The target is a putative toxin component of a bacterial toxin-antitoxin system.

Target sequence: MTYKLKFDRKAKKAFDKLGEPVKSQFKAKLREVLTNPHIVGSALRGRLSGCYKLKLKSSGYRLVYKVEDGELTILVLAIGKRERNEAYLKAEQSIARN

Starting binder sequence: GSITVSLEIAFYDKDGNRHTRTITVKVEDAEEAERVTERLLKKASKFLEERGLTLGFADVDVDENEEQ

The predicted pose of the binder on its target:
């Protein structure tokens, strides 16, 4: 079963502004996630429960997605640099807005 | 190489201000990494509970370190 991919509006803008190597790497990882989104080692906790991270080691970018099993949907909540907790704070804000 | 276990948490104090903390521990293998992970999460939970602080998020990263 393959999940549908959706983006929070701000997350989409951030994704579109990524340089091509970073964007391509995230596309590859998201493709894998669409068939198996519940990756235990990537699970977040607390207010981000039900969310997971993808990280790009070389560039320092992280992406946070939420899994909505009832709708078979993966919602990208935030993309940002590892530094200063950027991606996780944005993800918390995205959840609070929705 | 060694393995690094990092716990990153965000929490809110009584005034609603957001704080982040990162705790990093070097371990030798995956079994130690699992034990340390459990210990760090337990300590973080106790820290927040004892002070009435509200958890924002928690994330545990387990990374293999390369020669520098």

All structures and effects described here are computed predictions, judged at the binding interface, and none has been measured.

According to the structural model, the binder edit V60P decreases binding to the target. V60 sits in the binder's third strand, where its backbone hydrogen-bonds to target K53, and the mutant cannot be placed on the target with confidence. Proline has no backbone NH and fits poorly in a strand, so it probably disturbs this part of the binding surface. The parent sequence stays as it is.

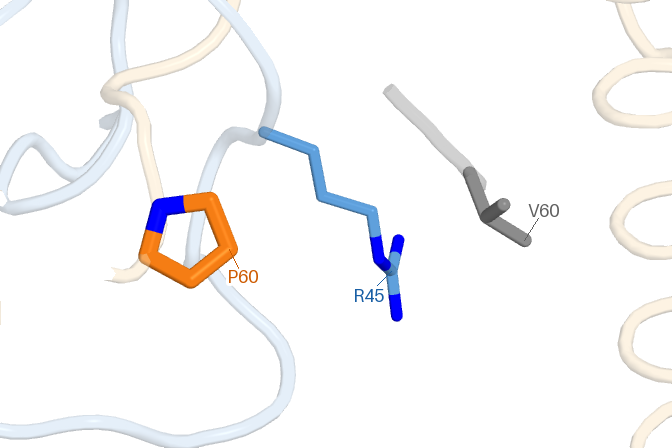
V60P laid onto the earlier design's pose near target R45, with the old side chain gray, the new one orange and target residues blue. These views use one predicted model apiece and draw its polar contacts as dashes; the text goes by what most predictions agree on, which may be fewer bonds.

The short version for A10V: likely better binding. In the binder's first strand, A10 only grazes target E92, and V10 only grazes target N85. The larger changes are nearby: binder F57 gains contact with target L89 and E92, and binder T20 gains a hydrogen bond to target N85, while binder R18 loses its hydrogen bond to N85 and its salt bridge with E92. Valine suits strands and may help by settling its neighbors against the target. This mutant becomes the parent sequence.

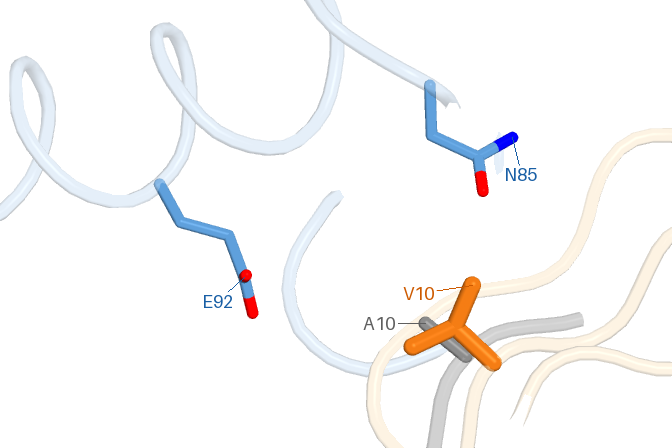
A10V with target N85 and E92.

If G56A is made, the binder is predicted to bind the target worse. Position 56, in the third strand, keeps its backbone hydrogen bond to the backbone of target R47, but binder E8 loses its hydrogen bond to target N85. The added methyl group may crowd a close approach between the chains, or disfavor a backbone shape that glycine adopts easily. G56 stays.

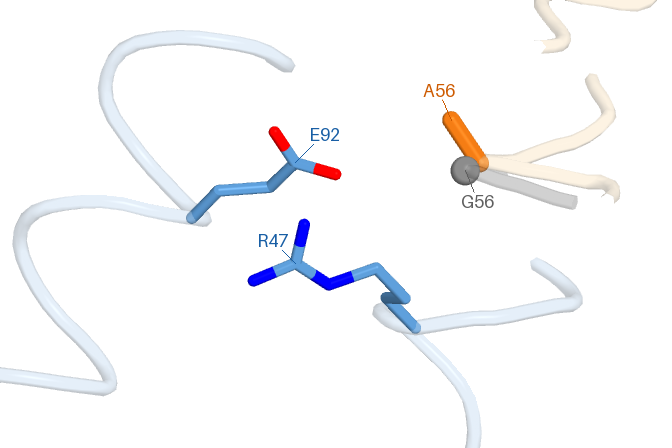
G56A with target R47 and E92.

The structural model has A58D sharply decreasing binding. A58, also in the third strand, lies against target R45 and hydrogen-bonds to it backbone to backbone. Aspartate might seem a natural partner for arginine, yet the mutant has no reliable bound arrangement. A plausible reason is that a charged group with little liking for strands is costly where the backbones meet. The edit is dropped.

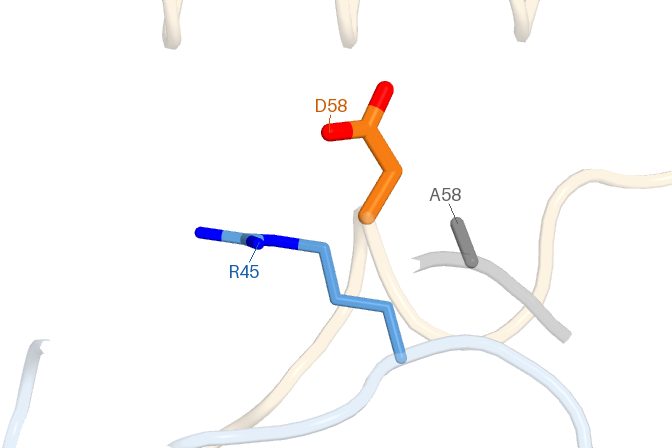
A58D laid onto the earlier design's pose, with target R45.

The short version for G56Y: likely much worse binding. In the parent sequence the glycine pairs with the backbone of target R47, but with tyrosine the model no longer settles on a complex. Taken with G56A, this suggests a site with little room, where a methyl group costs something and a ring costs far more. Glycine is kept.

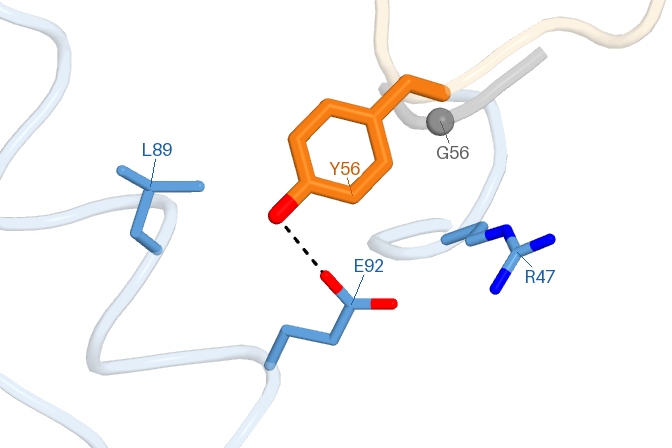
G56Y with target R47, L89 and E92.

With Y12D, the binder is expected to bind the target less well. The ring of Y12, in the first strand, rests against target R47, whereas D12 makes only glancing contact with it. An aromatic ring offers arginine a broad surface, and the short aspartate apparently cannot replace that, despite its complementary charge. The parent sequence keeps Y12.

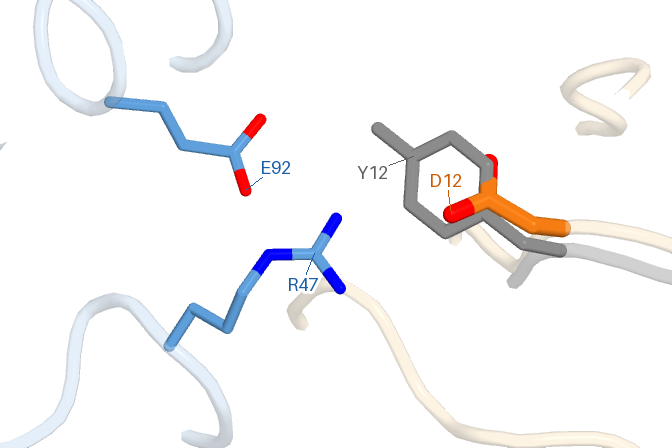
Y12D with target R47 and E92.

According to the structural model, L55Q greatly decreases binding. L55, in the third strand, sits against G46 in a target loop, and the mutant's position on the target is uncertain. Because glycine has no side chain, leucine can lie close over the loop's backbone. Glutamine is of similar size but polar, and probably makes a poor substitute in that snug contact. The edit is not kept.

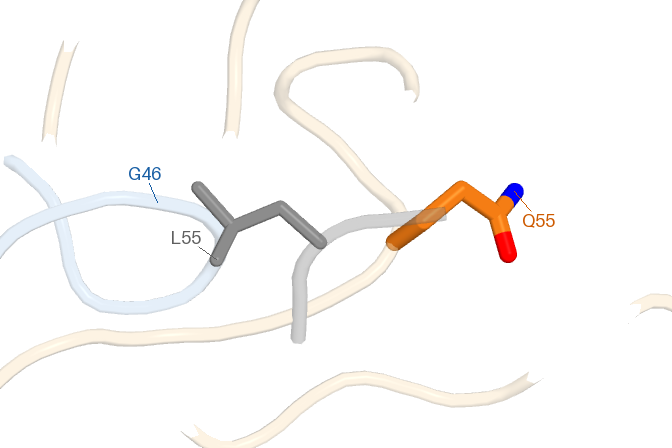
L55Q with target G46.

The short version for Y12I: likely worse binding. Tyrosine leans on target R47, but isoleucine holds no consistent contact with the target. Since both a charged and an aliphatic replacement fall short, the useful feature is probably the reach and flat face of the ring. Y12 stays again.

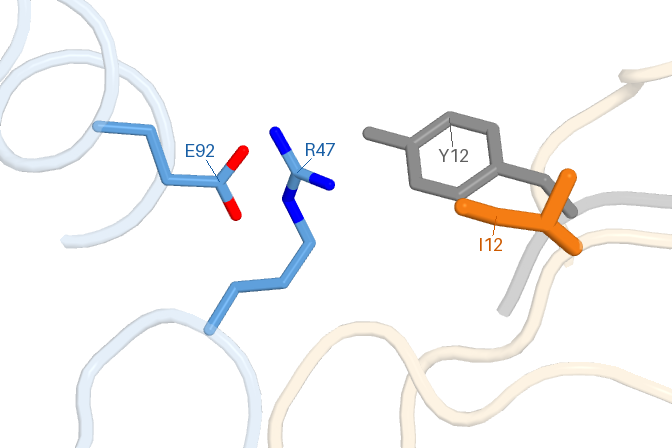
Y12I with target R47 and E92.

If D61Y is made, the binder is predicted to bind far worse. D61, in the third strand, forms salt bridges with K53, K55 and R62 on the target's strands. The mutant yields no trustworthy complex. Tyrosine puts a bulky ring where a compact polar group meets these basic side chains, and it may simply not fit. The parent sequence is unchanged.

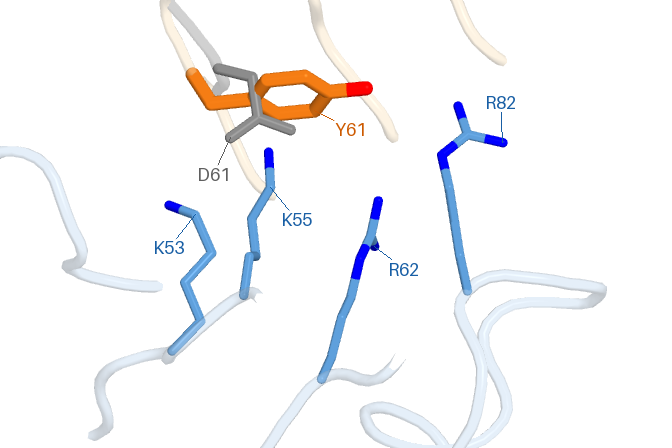
D61Y with target K53, K55, R62 and R82.

In the structural model, E8Q leaves binding essentially unaffected. Both glutamate and glutamine at this first-strand position hydrogen-bond to target N85, although binder T20 loses its own hydrogen bond to that residue in the mutant. The negative charge at position 8 therefore seems dispensable. With no clear gain, the edit is not carried forward.

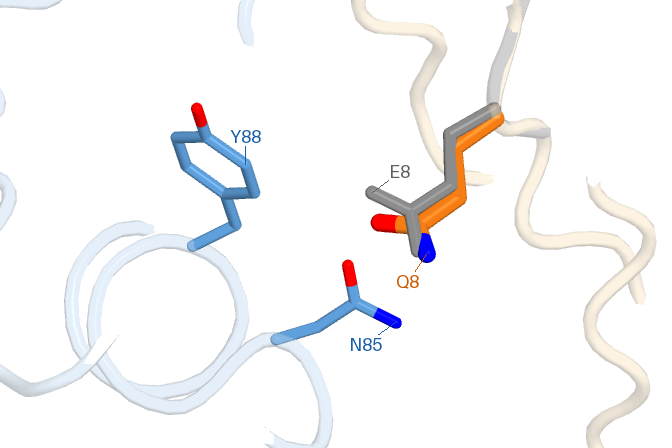
E8Q with target N85 and Y88.

The short version for D59E: likely worse binding. D59, in the third strand, nestles against target L44, K53 and Y88, with a salt bridge to K53 and a hydrogen bond to Y88. E59 keeps all of this and adds a salt bridge to target R62, while binder T20 loses its hydrogen bond to target N85. The contacts do not clearly explain the decline, though the longer side chain may fit less comfortably. D59 is retained.

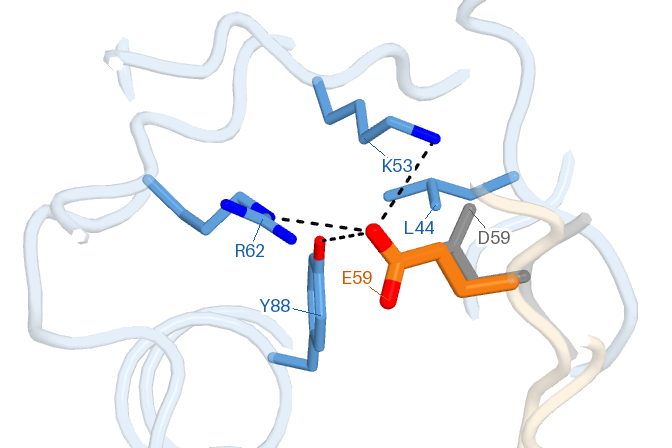
D59E with target L44, K53, R62 and Y88.

If L55I is made, the binder is expected to bind the target worse. Leucine's firm contact with target G46 gives way to isoleucine's light brush against target G46 and R47. The two side chains are equally large and both nonpolar, but isoleucine branches closer to the backbone. Together with L55Q, this suggests that the site needs leucine's shape as well as its nonpolar character. Leucine stays.

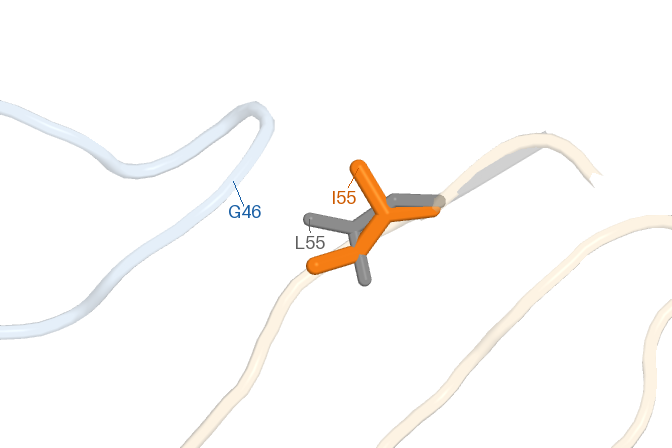
L55I with target G46.

According to the structural model, D59L strongly decreases binding. Leucine can supply neither aspartate's salt bridge to target K53 nor its hydrogen bond to target Y88, and no dependable placement is found for the mutant. Glutamate keeps those interactions and costs less, so the carboxylate appears to matter most, with side-chain length second. The edit is discarded.

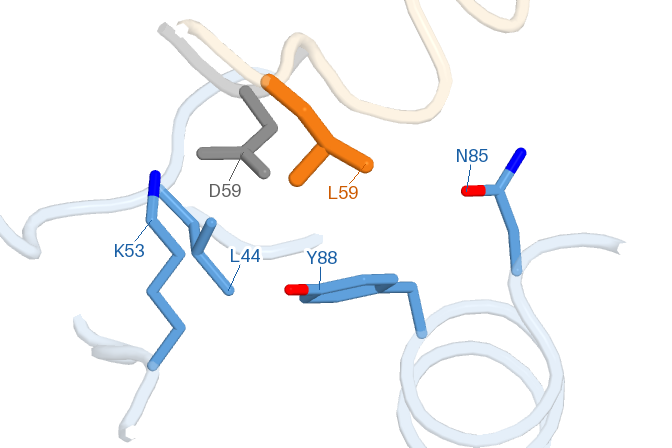
D59L with target L44, K53, N85 and Y88.

The short version for R18T: likely worse binding. R18, in the binder's second strand, lies against L89 on a target helix, and the mutant's docking is too uncertain to read contacts from. Arginine's long aliphatic stem can serve as a nonpolar surface, and threonine is probably too short to do the same job. The parent sequence keeps R18.

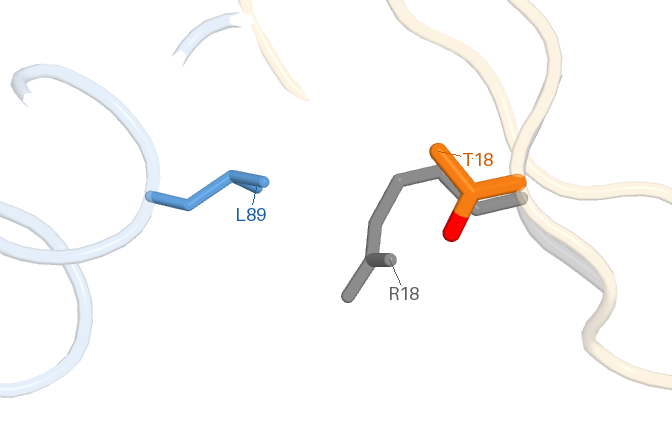
R18T with target L89.

If E8L is made, the binder is predicted to bind the target better. E8 hydrogen-bonds to target N85, while L8 presses against both N85 and the ring of target Y88. Binder T20 loses its hydrogen bond to N85, and binder F57 loses contact with that residue too. The new nonpolar contact seems to outweigh these losses, which agrees with the hint from E8Q that the charge is unnecessary. This mutant, carrying A10V and E8L, becomes the parent sequence.

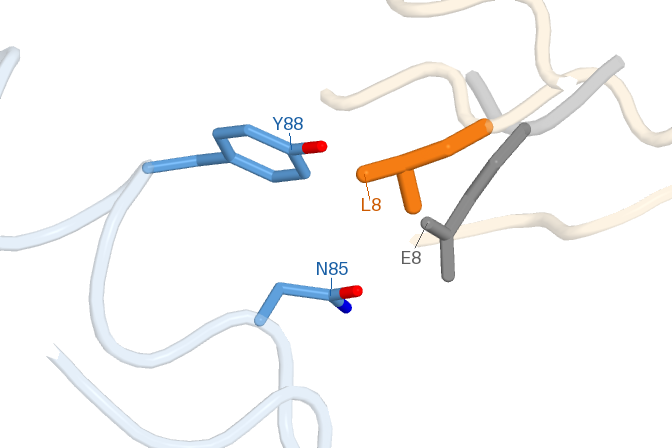
E8L with target N85 and Y88.

The structural model shows L8P decreasing binding by a wide margin. L8 fits against target N85 and Y88, but with proline the complex is no longer predicted with confidence. Glutamate, glutamine and leucine are all accommodated here, so the likely problem is proline's backbone, which would interrupt the hydrogen bonding of the binder's first strand. L8 stays.

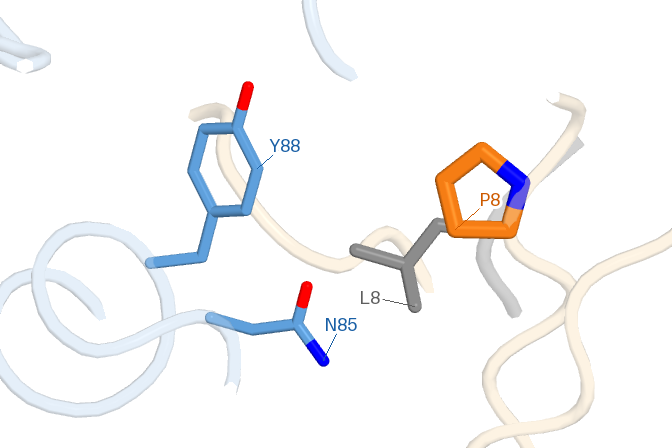
L8P laid onto the earlier design's pose, with target N85 and Y88.

The short version for F11Y: likely no change in binding. Neither phenylalanine nor tyrosine at this first-strand position makes a lasting contact with the target. Neighboring side chains in a strand point in opposite directions, so position 11 probably faces away from the surface that binder Y12 uses. The parent sequence keeps F11.

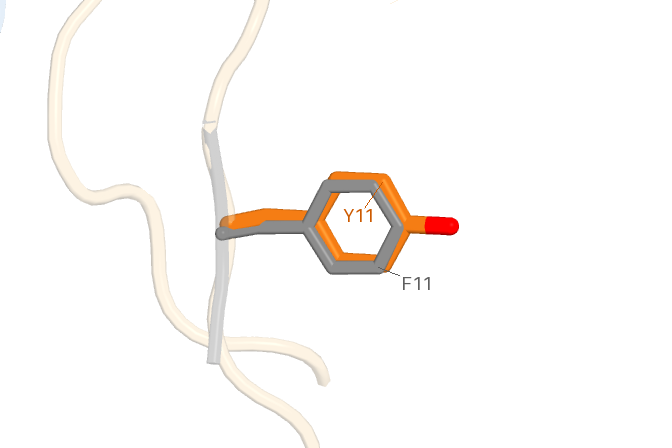
F11Y, with no target residue close enough to be drawn.

With D61N, the binder is expected to bind the target better. The salt bridges from D61 to target K53, K55 and R62 are replaced by hydrogen bonds from N61 to K53 and K55. Binder Y12 also gains contact with target E92, and binder V60 with target R45. Asparagine keeps the compact polar shape that tyrosine lacks, and it may be easier than aspartate to shield from water, letting the binder sit closer. D61N joins A10V and E8L in the parent sequence.

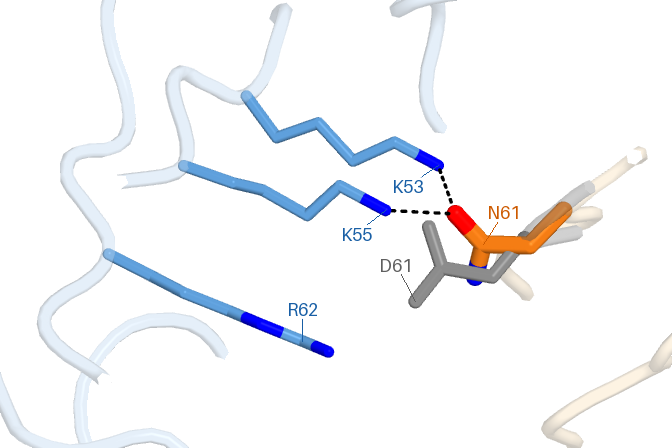
D61N with target K53, K55 and R62.

According to the structural model, Q68S leaves binding about the same. Position 68 is in the loop at the binder's C-terminus, where neither glutamine nor serine stays in touch with the target. Swapping one polar side chain for another there presumably has little bearing on the interface. The edit is not adopted.

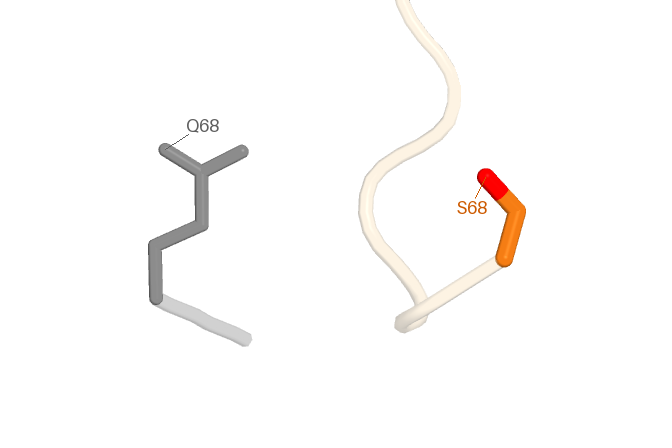
Q68S with the old binder laid onto the new pose and no target residue close enough to be drawn.

The best design overall carries E8L, A10V and D61N. It is predicted to bind far better than the starting binder, and its interface is modelled with confidence.

Final binder sequence: GSITVSLLIVFYDKDGNRHTRTITVKVEDAEEAERVTERLLKKASKFLEERGLTLGFADVNVDENEEQ

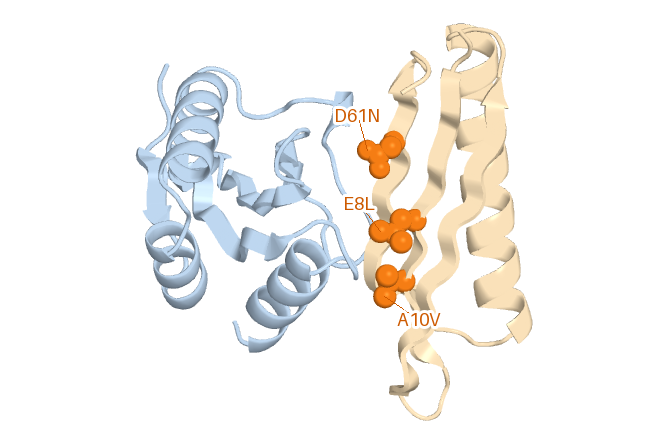
The whole final complex, with the target pale blue, the binder pale orange and the side chains that differ from the start as orange spheres.

The predictions favor a binder whose third strand runs closely along the target's loop from L44 to L48. Binder G56 and A58 pair with the backbones of target R47 and R45, and do better as glycine and alanine than as the larger residues tried. Binder L55 covers target G46, where leucine outperforms both its isomer and a polar substitute. Binder V60 hydrogen-bonds through its backbone to target K53, and both it and the binder's helix residue L41 lie against target R45.

At the target's basic patch, the predictions favor short polar side chains. Binder position 59 does best as aspartate, engaging target K53 and Y88, while position 61 does best as neutral asparagine, hydrogen-bonded to target K53 and K55.

Along the target's surface from N85 to E92, the predictions favor nonpolar and aromatic contact. Binder L8 meets target N85 and Y88, the long side chain of binder R18 reaches target L89, and the ring of binder Y12 spans target R47 and E92, with a hydrogen bond to E92. Binder F57, which is never edited, lies against target L48, Y88, L89 and E92. Valine at binder position 10 appears to support this face indirectly, while the conservative edits at 11 and 68 make no clear difference.

The changes to avoid in the binder are proline at strand positions 8 and 60, any added bulk at 56, aspartate at 58, loss of the carboxylate at 59, a large ring at 61, and shorter side chains at 12 and 18. Extra charge pairing is no guarantee of improvement: D59E adds a salt bridge and is predicted to bind worse, while D61N gives up its salt bridges and is predicted to bind better.